Substitutions in a nanobody against a STAS domain protein

A threonine at the start of a helix, offering hydrogen bonds through both its hydroxyl and its backbone, marks this site on the target, a STAS domain-containing protein from Desulfovibrionales. All structures and binding changes here are computed predictions, not experimental observations.

Target sequence: MFSCTVQGPPEHPVIKLSGNLTLDHSRDIHAELLARLPQASAITLDLADSEKSDLSFVQILCSLLKDEDKRISFVNLPTHLLENAASLGADGLIKEITSRTEENV

Starting nanobody: QLQLVESGGGLVQAGGSMRLSCAASGSLEFYVVGWHRQAPGKQRELVAAILLDKIKYDDSVKGRFTISRDNTKNTVYLQMNSLKVEDTAVYYCARGESNKRHYDYWGQGTQVTVSS

The two are predicted to dock like this:
Amino acid sequence: MFSCTVQGPPEHPVIKLSGNLTLDHSRDIHAELLARLPQASAITLDLADSEKSDLSFVQILCSLLKDEDKRISFVNLPTHLLENAASLGADGLIKEITSRTEENV
Amino acid sequence: QLQLVESGGGLVQAGGSMRLSCAASGSLEFYVVGWHRQAPGKQRELVAAILLDKIKYDDSVKGRFTISRDNTKNTVYLQMNSLKVEDTAVYYCARGESNKRHYDYWGQGTQVTVSS
């Protein structure tokens, strides 16, 4: 299961990605993000209701974070994402993702 | 599956110090780890929590208790100083996913008794 909800103004949307952020849904996940990028100057990803992810989601985030024209931030950064990023052996990527996270404890 | 084992509890006089340890059979690094306590007849309450470099304390223990973590030993600590009789409780260690508002794994608890 995967679902996407969006709140806030189109210039600064909060995009909530829920359920399985996995390869089976990667095209839909990417499409939801692409639909909002042209209008946004900053995007917040809310992952509170994400249940699991795999390396396909990490790859989508890597691609998204390379876009220097948009500010990307996170709320509710999940353990599954941190573990998947660590499995790539990329300390820099983990640092990048966590530095963009607004809430933790 | 994941096991959490608390140790270090016991009897201590008011004003004293005690250090609790929570040893895990697996990684704690990317998880929320919390110390909770439950006094007789009361509800279990959060005392302190740690996630990465972020730490939260209950107001009743700020300045007296310190939570810390050693990821190489899969262990979280609670240093308790200036203990009060009202700190008497069973202390539990728990682990949860960082984006959830609940803990999935709990230890058995360790008794801390503060005598006047």

Numbering is sequential along each chain, not by an antibody scheme. Initially, target Thr79 meets binder Phe30 and Tyr31 in CDR1 and Glu97 and Ser98 in CDR3. Binder Asn99 and Lys100 hydrogen-bond to the target loop around Ala48, while CDR2 residues Lys54 and Lys56 rest against target Val105. All substitutions are in the binder, and the baseline is the best design so far.

1. Problem: State how Lys56 to Ile alters the predicted interaction. Solution: It is diminished, so Lys56 stays. Lysine lies against target Val105, whereas the variant cannot be placed reliably, leaving the cause unclear.

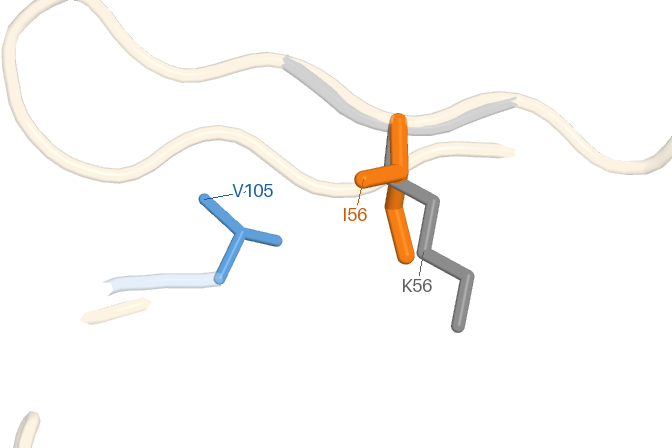
Lys56 to Ile, overlaid on the earlier pose near target Val105, with the old side chain gray, the new orange and target residues blue. Each close-up shows one of several predicted models, with close polar atoms joined by dashes; some don't hold up in repeat predictions, and the text doesn't count them.

2. Problem: Describe the change in predicted affinity from Lys54 to His with Ile55 to Thr. Solution: Predicted affinity rises, and this becomes the baseline. Position 54 shifts its packing from target Val105 to Asn104, position 55 still only grazes Val105, and binder Tyr31 loses its hydrogen bond to target Glu83. These contacts do not readily explain the gain.

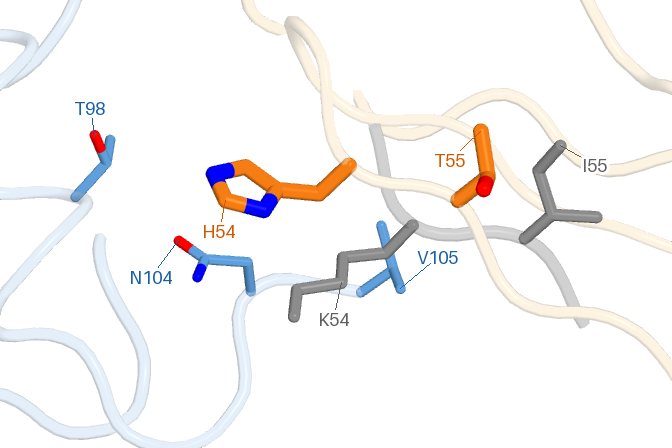
Lys54 to His and Ile55 to Thr, with target Thr98, Asn104 and Val105.

3. Problem: Characterise the binding outcome of Tyr31 to Thr. Solution: Impaired binding is predicted, so Tyr31 stays. The ring rests on target Thr79, which the shorter threonine scarcely reaches. Binder Ser98 loses its hydrogen bonds to Thr79, although binder Arg101 gains one to target Asn76. The ring may help seat CDR3.

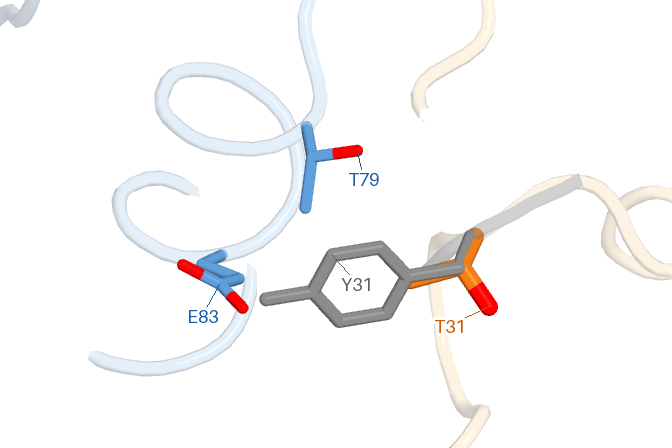
Tyr31 to Thr, with target Thr79 and Glu83.

4. Problem: Would one anticipate weaker binding than the baseline's from Leu51 to Phe, His54 to Lys and Arg101 to Lys? Solution: No; better binding is predicted, and all three carry forward. Phe51 packs against target Leu82, Asn104 and Val105, which leucine only brushed. Binder Tyr31 regains its bond to target Glu83, and binder Leu52 moves from target Leu82 to Thr98. Position 54 stops packing against target Asn104, and position 101 loses a faint contact with target Asn76. The larger ring plausibly fills space better, but its contribution is not isolated.

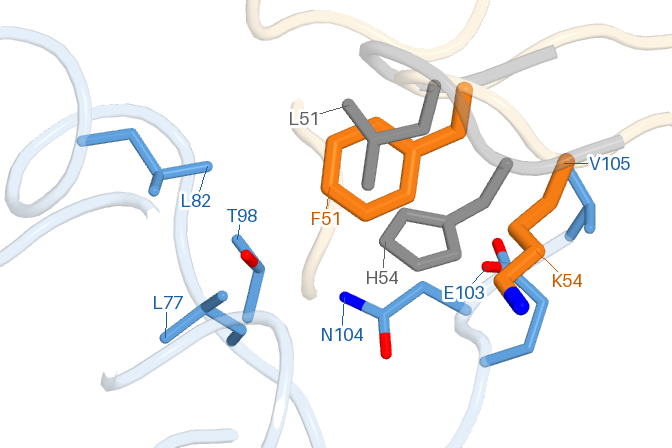
His54 to Lys and Leu51 to Phe, with target residues including Leu82, Asn104 and Val105.

5. Problem: State how Gly96 to Arg alters the modelled interaction. Solution: It is enhanced, and Arg96 joins the baseline. Glycine makes no lasting contact from this CDR3 position, whereas arginine hydrogen-bonds to the backbone of target Asn104. Its length and donor groups probably suit that reach.

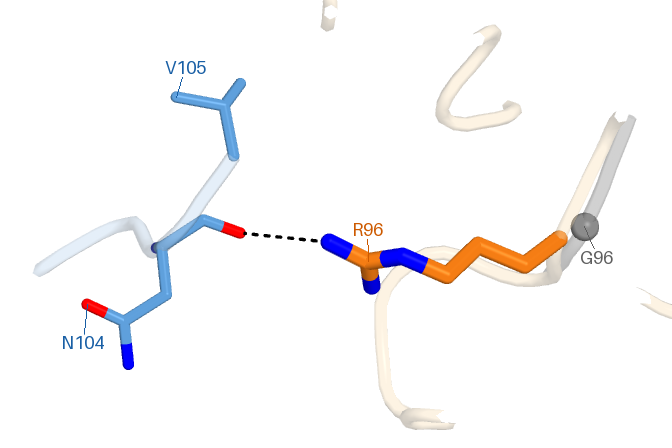
Gly96 to Arg, with target Asn104 and Val105.

6. Problem: Describe the change in predicted affinity from Arg96 to Gln. Solution: Predicted affinity falls, so Arg96 stays. The bond to target Asn104 disappears with nothing in its place. Neutral glutamine can donate hydrogen bonds but may be too short.

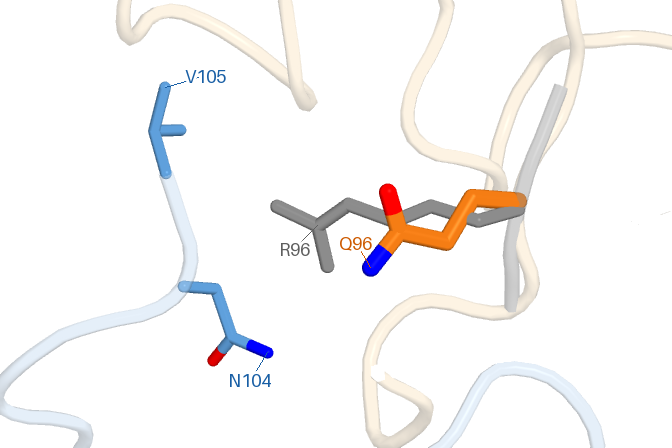
Arg96 to Gln, with target Asn104 and Val105.

7. Problem: Characterise the binding outcome of Arg96 to Asp. Solution: Greatly impaired binding is predicted, and the baseline stands. The bond to target Asn104 goes, as does binder Lys100's bond to the target Ala48 backbone. Short, negative aspartate cannot donate to a backbone carbonyl, and its charge may explain why it costs more than glutamine.

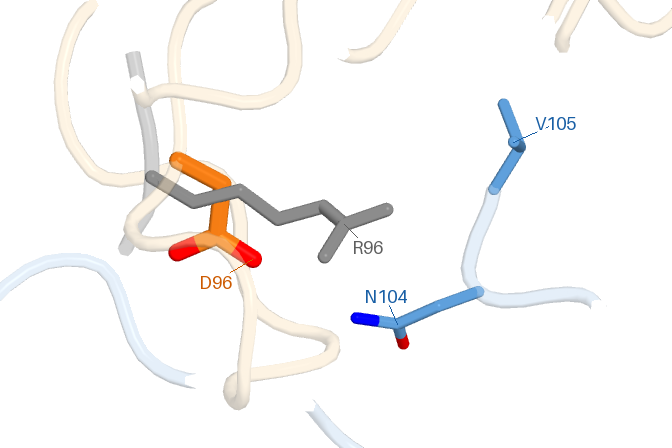
Arg96 to Asp, with target Asn104 and Val105.

8. Problem: Would one anticipate weaker binding from Leu52 to Tyr, Lys54 to Gly and Asn99 to Ile? Solution: Yes, far weaker binding is expected, and none is kept. In the baseline, Leu52 meets target Thr98, Lys54 meets target Val105, and Asn99 hydrogen-bonds to target Leu47, Ala48 and Ser50. The variant has no dependable placement. Losing the asparagine amide is one plausible cause.

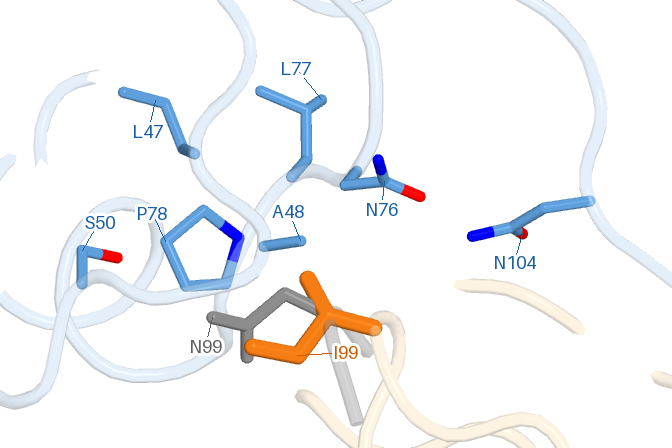
Asn99 to Ile, with target residues including Leu47, Ala48 and Ser50.

9. Problem: State how Tyr31 to Ala with Arg96 to Phe alters the predicted interaction. Solution: It is greatly diminished, and both are discarded. Their former contacts with target Thr79, Glu83 and Asn104 give way to a different pose, with Ala31 grazing target Gln7 and Phe96 grazing target Gly8 and Pro10. Together, the original side chains probably help orient the binder.

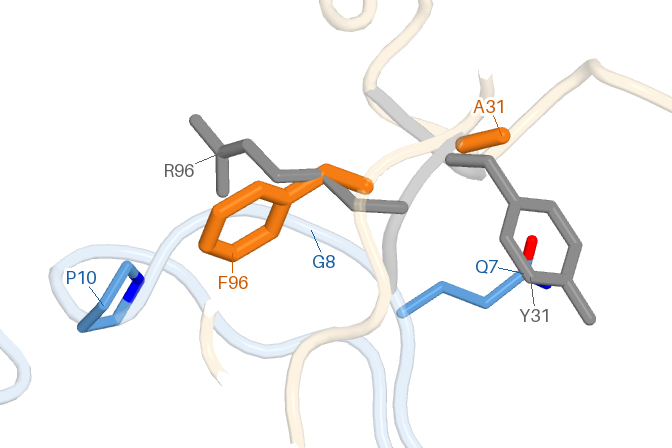
Tyr31 to Ala and Arg96 to Phe, with the old binder overlaid on the new pose near target Gln7, Gly8 and Pro10.

10. Problem: Describe the change in predicted affinity from Lys56 to Trp, Asn99 to Gln and Lys100 to Arg. Solution: Predicted affinity falls, and the baseline stands. Trp56 keeps contact with target Val105, but Gln99 trades the loop hydrogen bonds for one to the target Thr79 backbone. Arg100 loses lysine's bond to target Ala48 and its salt bridge with target Glu51, and binder Arg96 releases target Asn104. Similar chemistry on longer side chains may fit this loop poorly.

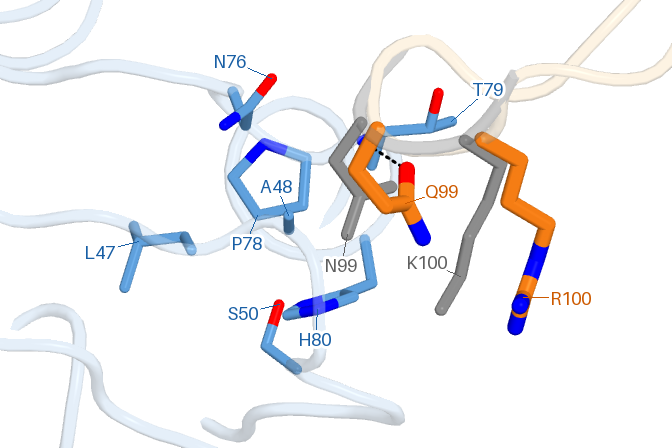
Asn99 to Gln and Lys100 to Arg, with target residues including Ala48, Ser50 and Thr79.

11. Problem: Characterise the binding outcome of Leu52 to Ser, Arg96 to Asn and Lys100 to Tyr. Solution: Severely impaired binding is predicted, and none carries forward. The replaced residues supplied packing against target Thr98 and polar links to target Asn104, Ala48 and Glu51. The variant's position is uncertain, though removing both positive charges may contribute to the loss.

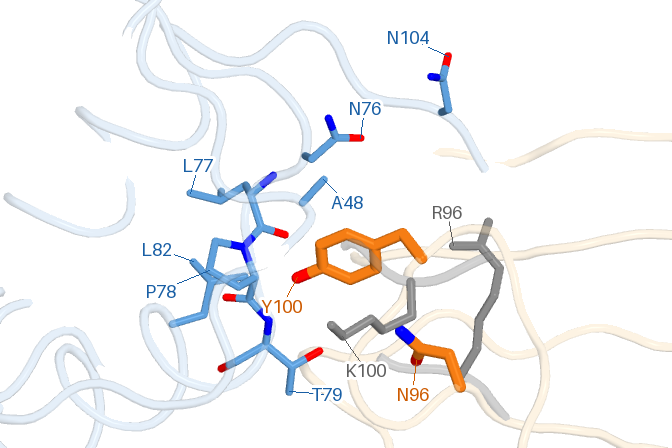
Lys100 to Tyr and Arg96 to Asn, overlaid on the earlier pose, with target residues including Ala48, Thr79 and Asn104.

12. Problem: Would one anticipate weaker binding from Lys100 to Glu? Solution: Yes, much weaker binding is expected, so Lys100 stays. Its links to target Ala48 and Glu51 vanish, along with a bond from binder Asn99 to target Ser50. Glutamate is probably repelled by this loop, which carries target Asp49 and Glu51.

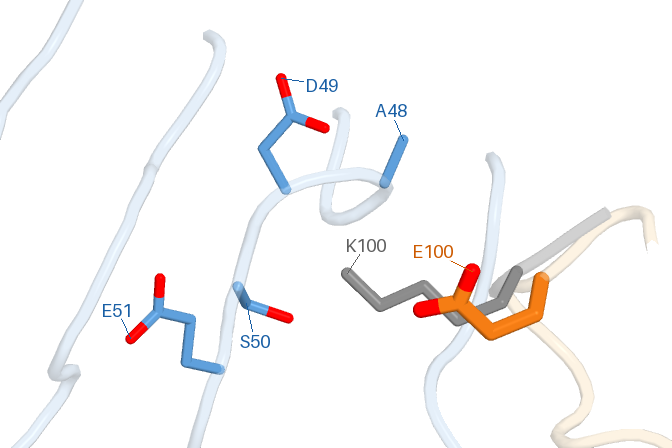
Lys100 to Glu, with target Ala48, Asp49, Ser50 and Glu51.

13. Problem: State how Lys54 to Tyr, Arg96 to Met and Asn99 to Val alter the modelled interaction. Solution: It is sharply diminished, and the baseline stands. No trustworthy pose emerges. Methionine and valine cannot reproduce side-chain hydrogen bonds to target Asn104 and the Ala48 loop, a likely cost, while tyrosine's effect near target Val105 is unknown.

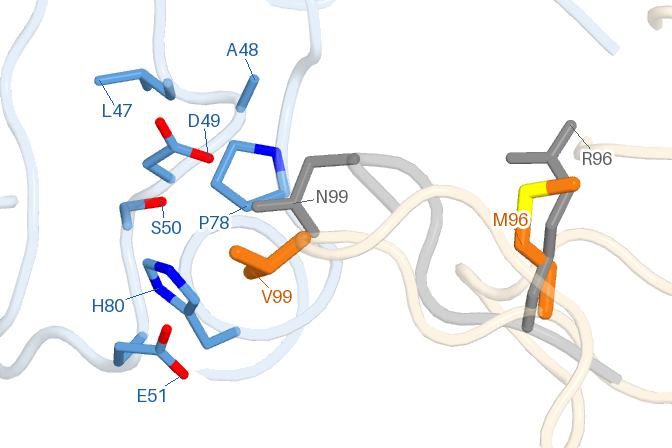
Asn99 to Val and Arg96 to Met, overlaid on the earlier pose, with target residues including Leu47, Ala48 and Ser50.

14. Problem: Describe the change in predicted affinity from Phe51 to Leu, Glu97 to Pro and Ser98 to Thr. Solution: Predicted affinity falls, and none is kept. Thr98 preserves serine's hydrogen bonds to target Leu77 and Thr79, but Pro97 only skims Thr79, and Leu51 meets target Val105 instead of Leu82. Binder Leu52 leaves target Thr98, and binder Asn99 loses a bond to target Ser50. Looser packing may be responsible.

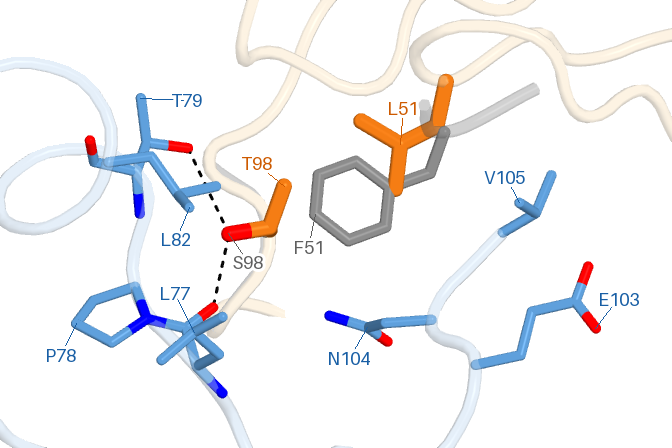
Ser98 to Thr and Phe51 to Leu, with target residues including Thr79, Leu82 and Val105.

15. Problem: Characterise the binding outcome of Ser98 to Asn, Asn99 to Asp and Lys101 to Pro. Solution: Greatly impaired binding is predicted, and all are discarded. Asn98 stays bonded to target Leu77 but exchanges Thr79 for Asn104. Asp99 still rests on target Asn76 and Pro78 but loses its hydrogen bonds, plausibly because a carboxylate cannot donate them. Binder Lys100 releases target Ala48 and Glu51, while position 101 has no stable contact before or after.

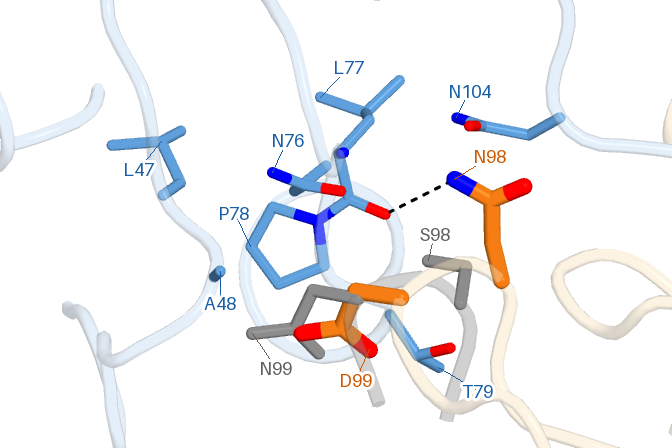
Asn99 to Asp and Ser98 to Asn, with target residues including Ala48, Thr79 and Asn104.

16. Problem: Would one anticipate weaker binding from Ile50 to Val? Solution: No, comparable binding is predicted, and the baseline keeps Ile50. Either CDR2 side chain only brushes target Val105, so trimming a carbon probably matters little.

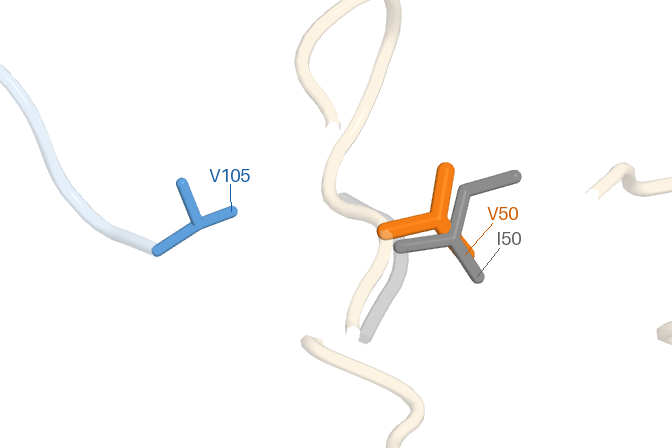
Ile50 to Val, with target Val105.

17. Problem: State how Leu52 to Gln with Lys100 to Met alters the predicted interaction. Solution: It is greatly diminished, and neither is kept. Gln52 still meets target Thr98, but uncharged Met100 loses target Ala48 and Glu51, and binder Ser98 loses its bonds to target Thr79. New bonds from binder Lys54 to target Thr98 and Asn104 apparently cannot compensate.

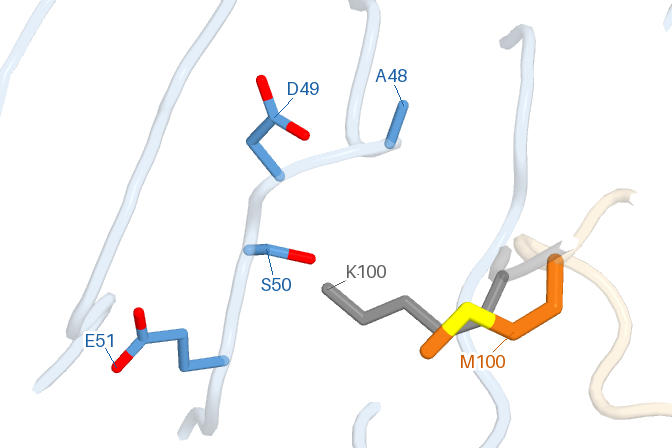
Lys100 to Met, with target Ala48, Asp49, Ser50 and Glu51.

The best design comes from trial 5 and carries Leu51 to Phe, Ile55 to Thr, Gly96 to Arg and Arg101 to Lys. It is predicted to bind far better than the start, with a confidently modelled interface.

Final sequence: QLQLVESGGGLVQAGGSMRLSCAASGSLEFYVVGWHRQAPGKQRELVAAIFLDKTKYDDSVKGRFTISRDNTKNTVYLQMNSLKVEDTAVYYCARRESNKKHYDYWGQGTQVTVSS

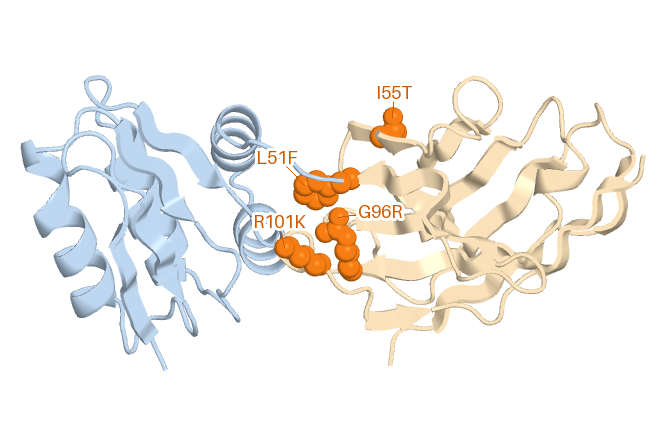
The whole final complex, with the target pale blue, the binder pale orange and side chains that differ from the start as orange spheres.

The predictions favor a polar CDR3 that hydrogen-bonds to the target's backbone. Single substitutions support binder Arg96 reaching target Asn104, binder Lys100 beside target Ala48 and Glu51, and, in CDR1, aromatic Tyr31 against target Thr79. Contacts and combined trials suggest, less firmly, a small hydroxyl side chain at binder position 98, a short amide at 99, and hydrophobic packing from Phe30, Phe51 and Leu52 against the target's helices. The predictions disfavor acidic residues at binder positions 96 and 100, a small residue at 31, and every tested combination that replaces Asn99 or Lys100.